Researcher: The target is an ATP-binding protein from Sphingomonas.

Target sequence: MTSATDVVAAMTAALVGRTAAGDRIAVPGDLPLQPDQFPALKVRIVAEGKTSTGRGTIGFTTLVTIRVQGEVSEPVDPDDDLLVATIMAKLLVLKRQAERAIIGDGALFRIVQQLASVTTQFAYGVQAQRLAGIQSDYVFEIYEGAEDFAAIEDEPIDAIDLAASHYPPAGLTASLPL

Starting minibinder sequence: GPKLNFNYKLGPGATIDDLARFLADMIRQVKAQFDIPAMSEEERQELARQLMASFERLVDQYLDQ

Modelled complex:
């Protein structure tokens, strides 16, 4: 019984205090960071794909792609090799600390079926002063069975009475629910 | 194809700046090789793989000290 949200929460817990970003695990949409808040990590779900595990029952193997993005505050000057190397050193250290924290975390690996892949790329490259970053996409496999999709059940009898008192075939909806 | 020599060893107490200087030297070596006009695309890709593998080894040395 694992959801994509459970995986993100477990990854975030694995990362807190275990990288140069310290406890700074940000979510998408946060305000721009101040210089003393770097280096930073951001964690978010970027994709979910469900594949049926067989006919005759409801069961899915779900691949959840979670992006871990590391950022540093250095301005990028691609013509300054030592500055580029300093940025790369900080990003590669941050990435490796995150990999060690995530892959070595027993609580996370008790709730997923496997880590199917990790793909890393540098997310930098605008010319003038841009934040330099590195991102790793972690693809986890989870299983979702019929119980994960079971409807909550039995509407009250009075809700049935409300639906019977108005009969529109069109548009569903309505009203209901109280 | 060209082979790069990345025989770097971080001493005890190495800093992130020490790591950065080794990475800068590796980048410089690779840039000089990429400028060789006779190098095939496959050779260029192999240099890039060797560079990244060497970066990862140095980062692991840095973290393990």
């Amino acid at each position: 019984m694992t959801s994509a949200t459970d995986v993100v929460a477990a990854m975030t817990a694995a990362l807190v205090g275990r990288t140069a970003a310290g406890d700074r695990i940000a979510v998408p949409g946060d305000l721009p960071l101040q210089p003393d808040q770097f280096p930073a990590l951001k964690v978010r779900i970027v994709a979910e794909g469900k594949t049926s595990t067989g006919r005759g029952t409801i069961g899915f193997t779900t691949l959840v792609t979670i992006r871990v993005q590391g950022e540093v505050s250095e301005p990028v000057d691609p013509d300054d090799d030592l500055l580029v190397a300093t940025i790369m050193a900080k990003l590669l250290v941050l990435k490796r600390q995150a990999e060690r924290a995530i892959i070595g975390d027993g609580a996370l690996f008790r709730i997923v079926q496997q880590l199917a892949s990790v793909t890393t790329q540098f997310a930098y490259g605008v010319q003038a002063q841009r934040l330099a970053g590195i991102q790793s996409d972690y693809v986890f496999e989870i299983y979702e069975g019929a119980e994960d999709f079971a409807a909550i059940e039995d509407e009250p009898i009075d809700a049935i009475d409300l639906a019977a008192s108005h009969y529109p075939p069109a548009g569903l909806t309505a009203s209901l629910p109280l | 194809g060209p082979k790069l020599n990345f025989n770097y060893k971080l001493g005890p107490g190495a800093t992130i700046d020490d790591l950065a200087r080794f990475l800068a030297d590796m980048i410089r070596q690779v840039k000089a090789q990429f400028d060789i006009p006779a190098m095939s695309e496959e050779e260029r890709q192999e240099l890039a793989r060797q560079l990244m593998a060497s970066f990862e080894r140095l980062v692991d040395q840095y973290l393990d000290q």

Modeller: The structures and binding effects discussed here are inferred by computation, not observed in experiments.

Researcher: Binder Leu63, in helix 2, rests against the target's Arg96, Gln97 and Arg100. If the starting design acquires L63Q, which way does binding move?

Modeller: Sharply downward, by prediction. Gln63 hydrogen-bonds to the backbone of target Val93 and still touches Arg100, but leaves Arg96 and Gln97. Binder Val59 also loses Arg96. The hydrogen bond probably cannot repay the loss of leucine's packing along the carbon-rich stems of those polar side chains. The starting sequence remains the working design.

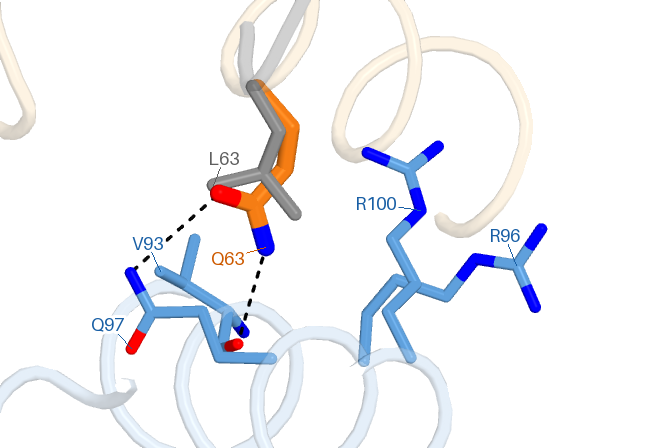
L63Q beside target Val93, Arg96, Gln97 and Arg100, with the old side chain gray, the new one orange and target residues blue. Only one of the repeated predictions is pictured each time, with dashes for its possible hydrogen bonds; some don't hold up in repeat predictions, and the text doesn't count them.

Researcher: Binder Phe55, also in helix 2, lies against target Met88 and Leu92. Is F55Y enhancing, neutral or detrimental?

Modeller: Strongly detrimental to predicted affinity, so Phe55 stays. The mutant cannot be placed reliably on the target, which leaves its contacts unknown. Tyrosine adds only a hydroxyl, and burying that group against two nonpolar side chains may be costly.

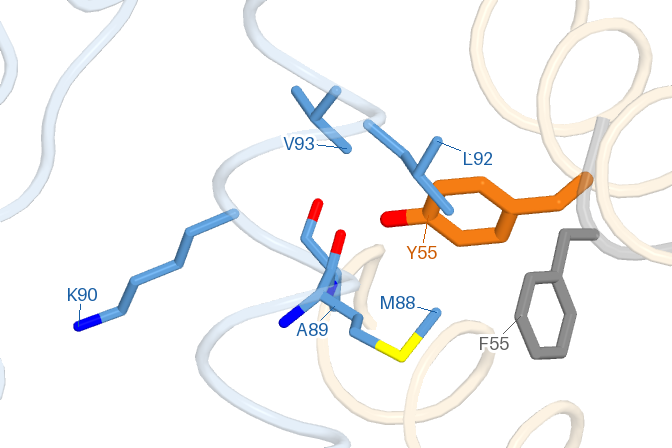
F55Y overlaid on the earlier pose, near target Met88, Ala89 and Leu92.

Researcher: In the binder, Leu23 of helix 1 touches target Met88 and Ala89, while Asp60 of helix 2 forms salt bridges with target Arg96 and Arg100. Does combining L23W and D60E improve affinity?

Modeller: No, computed affinity drops, and neither substitution is kept. Trp23 holds target Met88 and gains Ala85, but both it and binder Ile16 lose Ala89, while binder Ala20 picks up Ala85. Glu60 preserves both salt bridges and packs against Arg96. The bulky tryptophan may change how helix 1 sits, though the two effects cannot be separated.

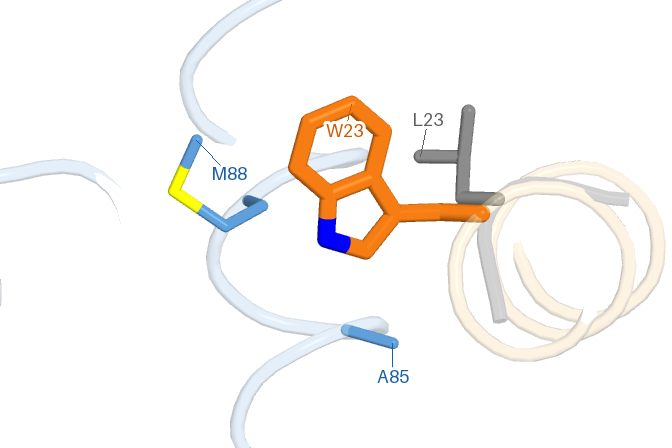
L23W near target Ala85 and Met88, with the old binder overlaid on the new pose.

Researcher: Binder Val59, in helix 2, sits among target Leu92, Val93 and Arg96. Is the V59Y mutant a stronger or weaker binder than the working design?

Modeller: Much weaker, as modelled, so valine remains. No dependable bound arrangement emerges. My inference is that a site suited to a small branched side chain has too little room for a tyrosine ring.

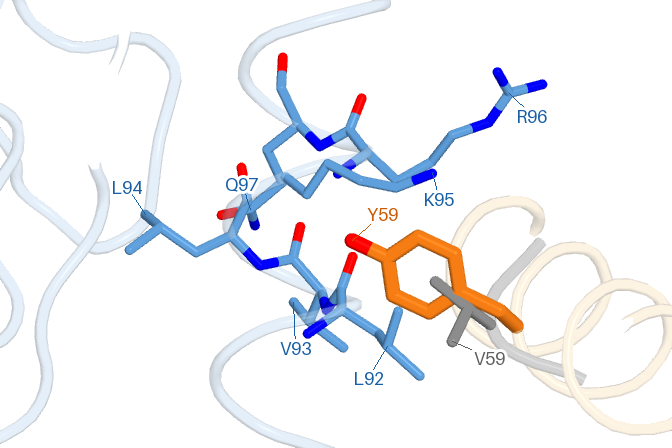
V59Y overlaid on the earlier pose, near target Leu92, Val93 and Arg96.

Researcher: Binder Ala24, in helix 1, contacts target Leu82. Would A24V count as an affinity-maturing substitution?

Modeller: No, it is predicted to erode affinity and is dropped. Val24 keeps target Leu82 and adds Asp81, while binder Ala20 gains target Ala85. These extra contacts do not explain the decline. One possibility is that valine, which branches close to the backbone, suits a helix less well than alanine.

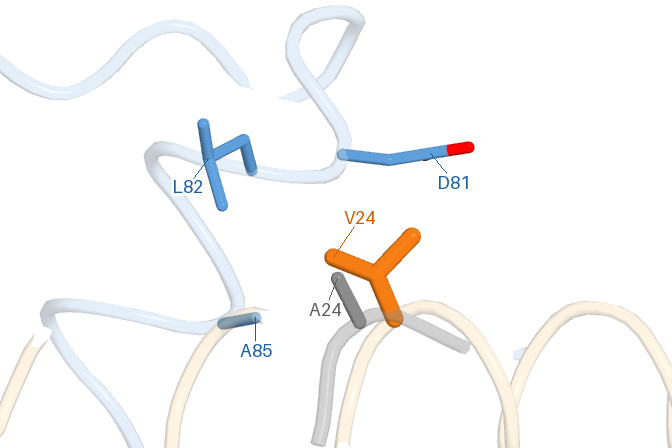
A24V beside target Asp81, Leu82 and Ala85.

Researcher: Back to binder Leu23, against target Met88 and Ala89. What would you expect from L23F?

Modeller: Expect stronger binding, probably, and this mutant becomes the working design. Phe23 retains both contacts and adds target Ala85 and Leu92, spanning about two turns of the target helix. Its flat ring seems to cover this nonpolar patch more fully than leucine. Size alone is unlikely to be the reason, since the larger tryptophan, alongside D60E, reaches neither Ala89 nor Leu92.

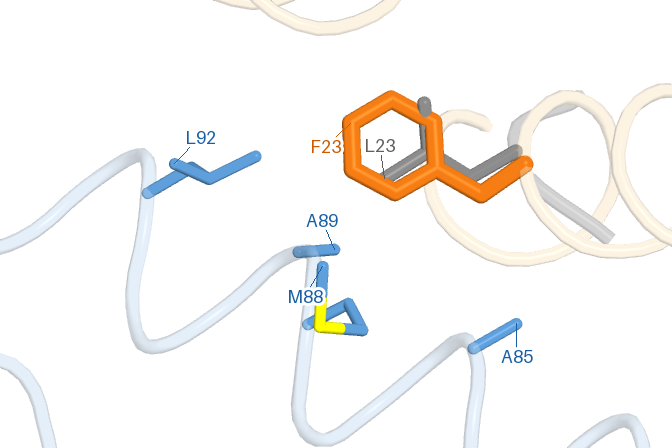
L23F beside target Ala85, Met88, Ala89 and Leu92.

Researcher: Binder Asp60 pairs with target Arg96 and Arg100. If the working design, now carrying Phe23, acquires D60Y, where does binding go?

Modeller: Probably nowhere. The prediction is about flat, and Asp60 stays. Tyr60 gives up both salt bridges and leans on target Arg96, while binder Met52 gains target Met88. Either the new packing offsets the lost charge pairs, or those pairs contribute little.

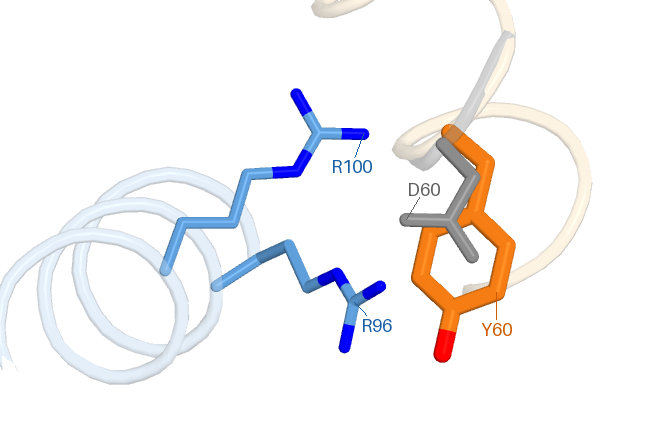
D60Y beside target Arg96 and Arg100.

Researcher: Binder Ile16, in helix 1, now touches target Ala89, Lys90 and Val93, and binder Glu56, in helix 2, forms a salt bridge with target Lys95. How would you classify I16V together with E56D?

Modeller: As highly detrimental in the prediction, so both are discarded. The mutant has no trustworthy pose. Each substitution keeps its residue's character but removes a carbon, so lost reach could weaken the packing, the salt bridge or both.

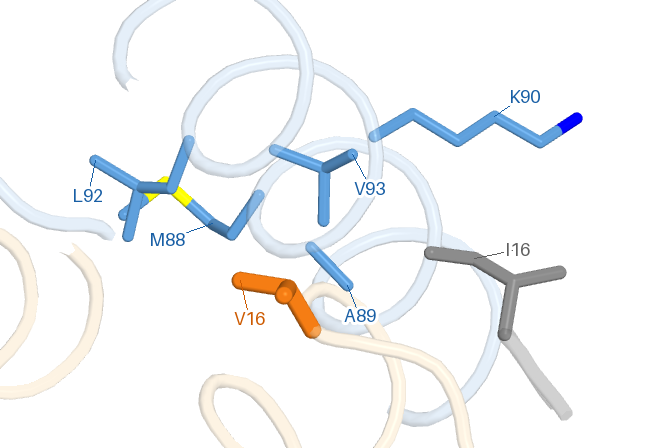
I16V overlaid on the earlier pose, near target Ala89, Lys90 and Val93.

Researcher: Binder Met52, in helix 2, contacts target Leu92 and Phe122. Can you tell me whether M52Y improves affinity?

Modeller: No, modelled affinity is about steady, and Met52 is retained. Tyr52 keeps target Phe122, trades Leu92 for Met88, Ala174 and Leu176, and hydrogen-bonds to the backbone of Ser175. Binder Phe34 also meets target Leu178. Much of this involves the end of the target chain, which may be too mobile to reward extra contact.

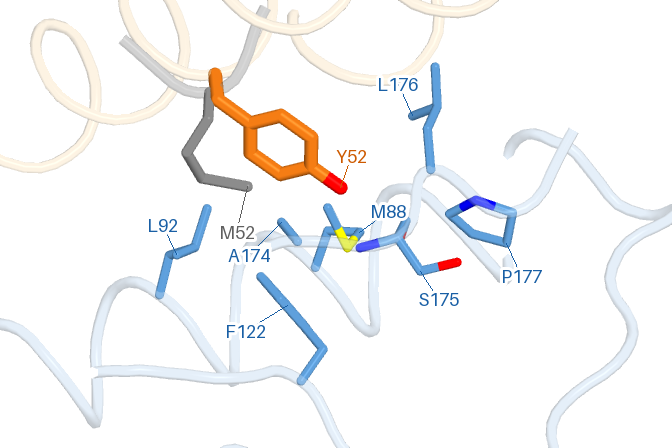
M52Y beside target Met88, Leu92, Phe122, Ala174, Ser175 and Leu176.

Researcher: In helix 1, binder Ala20 touches target Thr86, and binder Lys31 forms a salt bridge with target Asp81 and contacts Leu178. Is a mutant with A20D and K31W stronger or weaker than the working design?

Modeller: Far weaker, by prediction, and neither is carried forward. Its position on the target is uncertain. Aspartate may push a charge into a tight spot, while tryptophan cannot make lysine's salt bridge. Either or both could be responsible.

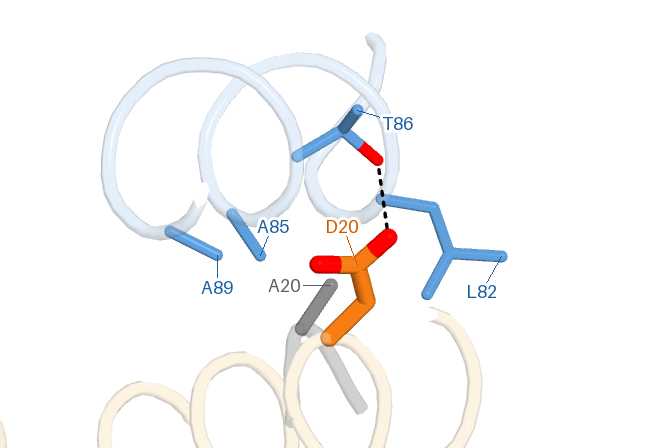
A20D beside target Leu82, Ala85, Thr86 and Ala89.

Researcher: Binder Ile27, in helix 1, meets target Ala85, and binder Leu63 lies along target Arg96, Gln97 and Arg100. Would I27L with L63R mature affinity?

Modeller: No, the pair severely erodes computed affinity and is set aside. There is no reliable complex to inspect. Arginine could be repelled by the two target arginines, but the changed branching at position 27 may matter too.

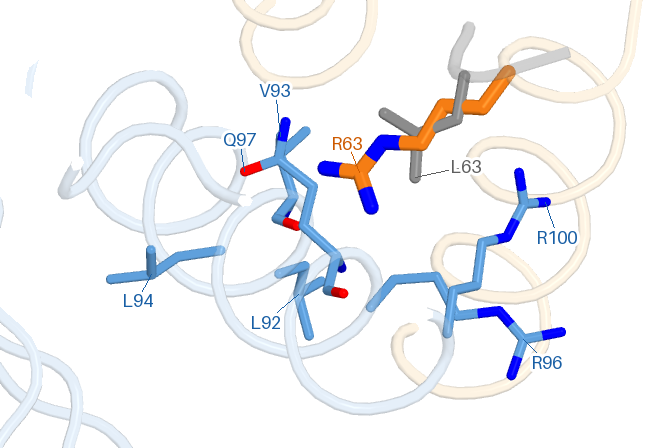
L63R overlaid on the earlier pose, near target Val93, Arg96, Gln97 and Arg100.

Researcher: L63E alone puts a negative charge where that leucine meets target Arg96, Gln97 and Arg100. What should I expect?

Modeller: Expect much weaker binding, so leucine stays. The prediction does not settle on a bound geometry. Although glutamate complements the arginines in charge, that attraction apparently cannot replace leucine's nonpolar packing.

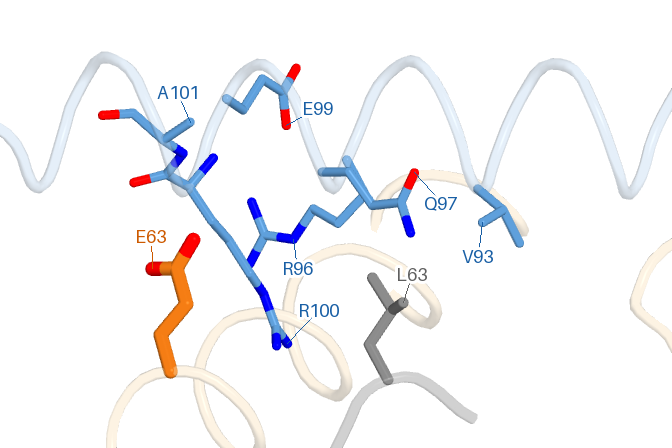
L63E overlaid on the earlier pose, near target Arg96, Gln97, Glu99 and Arg100.

Researcher: Suppose the same leucine, with the same neighbors, undergoes L63K. Which direction does binding take?

Modeller: Steeply downward, as modelled, leaving the working design unchanged. The binder shifts on the target, Lys63 finds no lasting contact, and binder Met52 loses target Leu92. Repulsion may contribute, but neutral, negative and positive replacements all fare badly here, which points to the loss of leucine's hydrophobic surface as the shared cause.

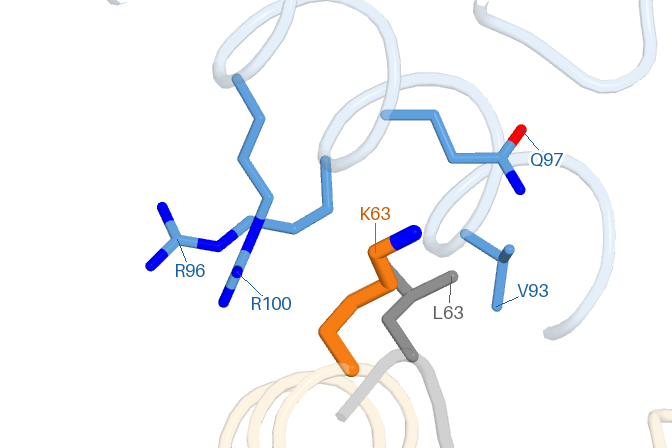
L63K beside target Val93, Arg96, Gln97 and Arg100.

Researcher: Binder Phe22, in helix 1, and Glu42, in helix 2, have no consistent contact with the target. Is F22L with E42A enhancing, neutral or detrimental?

Modeller: Enhancing, according to the prediction, and both join Phe23 in the working design. Neither Leu22 nor Ala42 engages the target steadily, so their contacts do not explain the gain. The binder's own packing or helix stability might improve, but neither substitution can be credited alone.

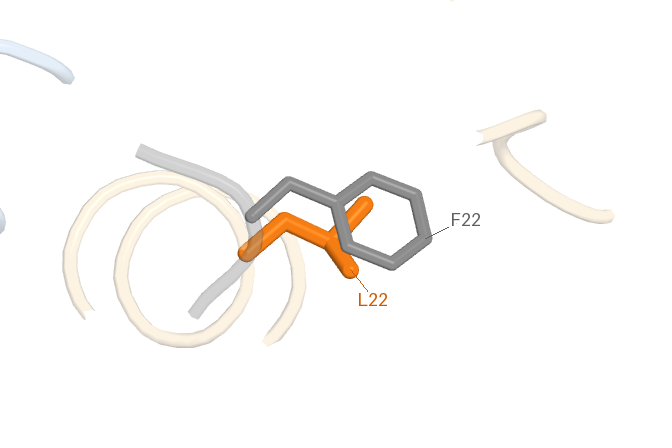
F22L, with no target residue close enough to be drawn.

Researcher: In helix 2, binder Phe55 touches target Met88 and Leu92, whereas binder Gln61 has no regular target partner. Is a mutant with F55M and Q61E stronger or weaker than the working design?

Modeller: It is predicted to be much weaker, and neither is kept. Its placement is too uncertain to assign contacts. Flexible methionine may be a poor stand-in for the phenyl ring, which would fit the sensitivity to F55Y, although Q61E could also contribute.

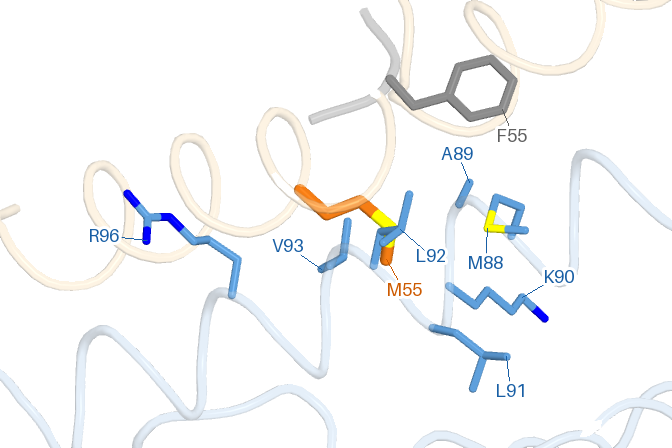
F55M overlaid on the earlier pose, near target Met88, Ala89 and Leu92.

Researcher: Which design comes out best overall?

Modeller: The one carrying F22L, L23F and E42A. It is predicted to bind better than the starting design, and its interface is modelled with confidence.

Its sequence: GPKLNFNYKLGPGATIDDLARLFADMIRQVKAQFDIPAMSEAERQELARQLMASFERLVDQYLDQ

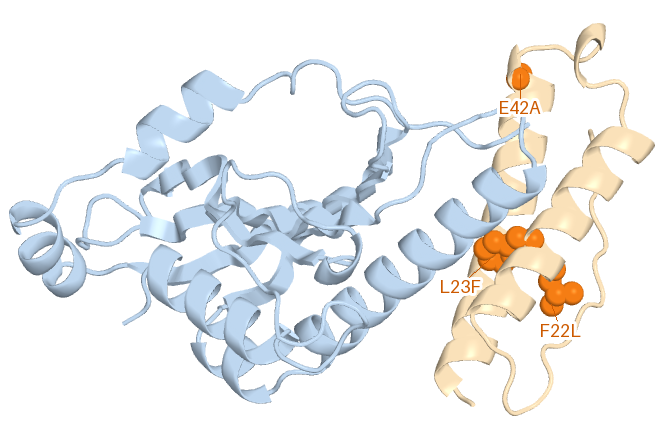
The whole final complex, with the target pale blue, the binder pale orange and the side chains changed by F22L, L23F and E42A as orange spheres.

Researcher: What does this target want from a binder?

Modeller: The predictions favor closely fitted nonpolar side chains from two binder helices along the target's helical surface from Leu82 to Arg100. At the center, they favor phenylalanine at binder positions 23 and 55, against target Met88 and Leu92. Around these they favor small residues, alanine at 24 and valine at 59, and leucine at 63 despite its charged neighbors. Binder Ile16, Leu19, Ala20, Ile27, Met52 and Tyr62 complete the packing, and the Leu22 and Ala42 pair appears to help indirectly.

Salt bridges flank this surface, joining binder Lys31 to target Asp81, Glu56 to target Lys95, Asp60 to target Arg96 and Arg100, and Asp64 to target Arg100. Their individual value is less certain, and tyrosine is tolerated without clear gain at 60, as it is at 52.

The predictions argue against polar or charged residues at 63, tyrosine at 55 or 59, and valine at 24. The other unfavorable substitutions appear only in pairs, so their separate costs are unknown. On this surface, the predictions favor a snug hydrophobic fit over simply adding contacts or matching charges.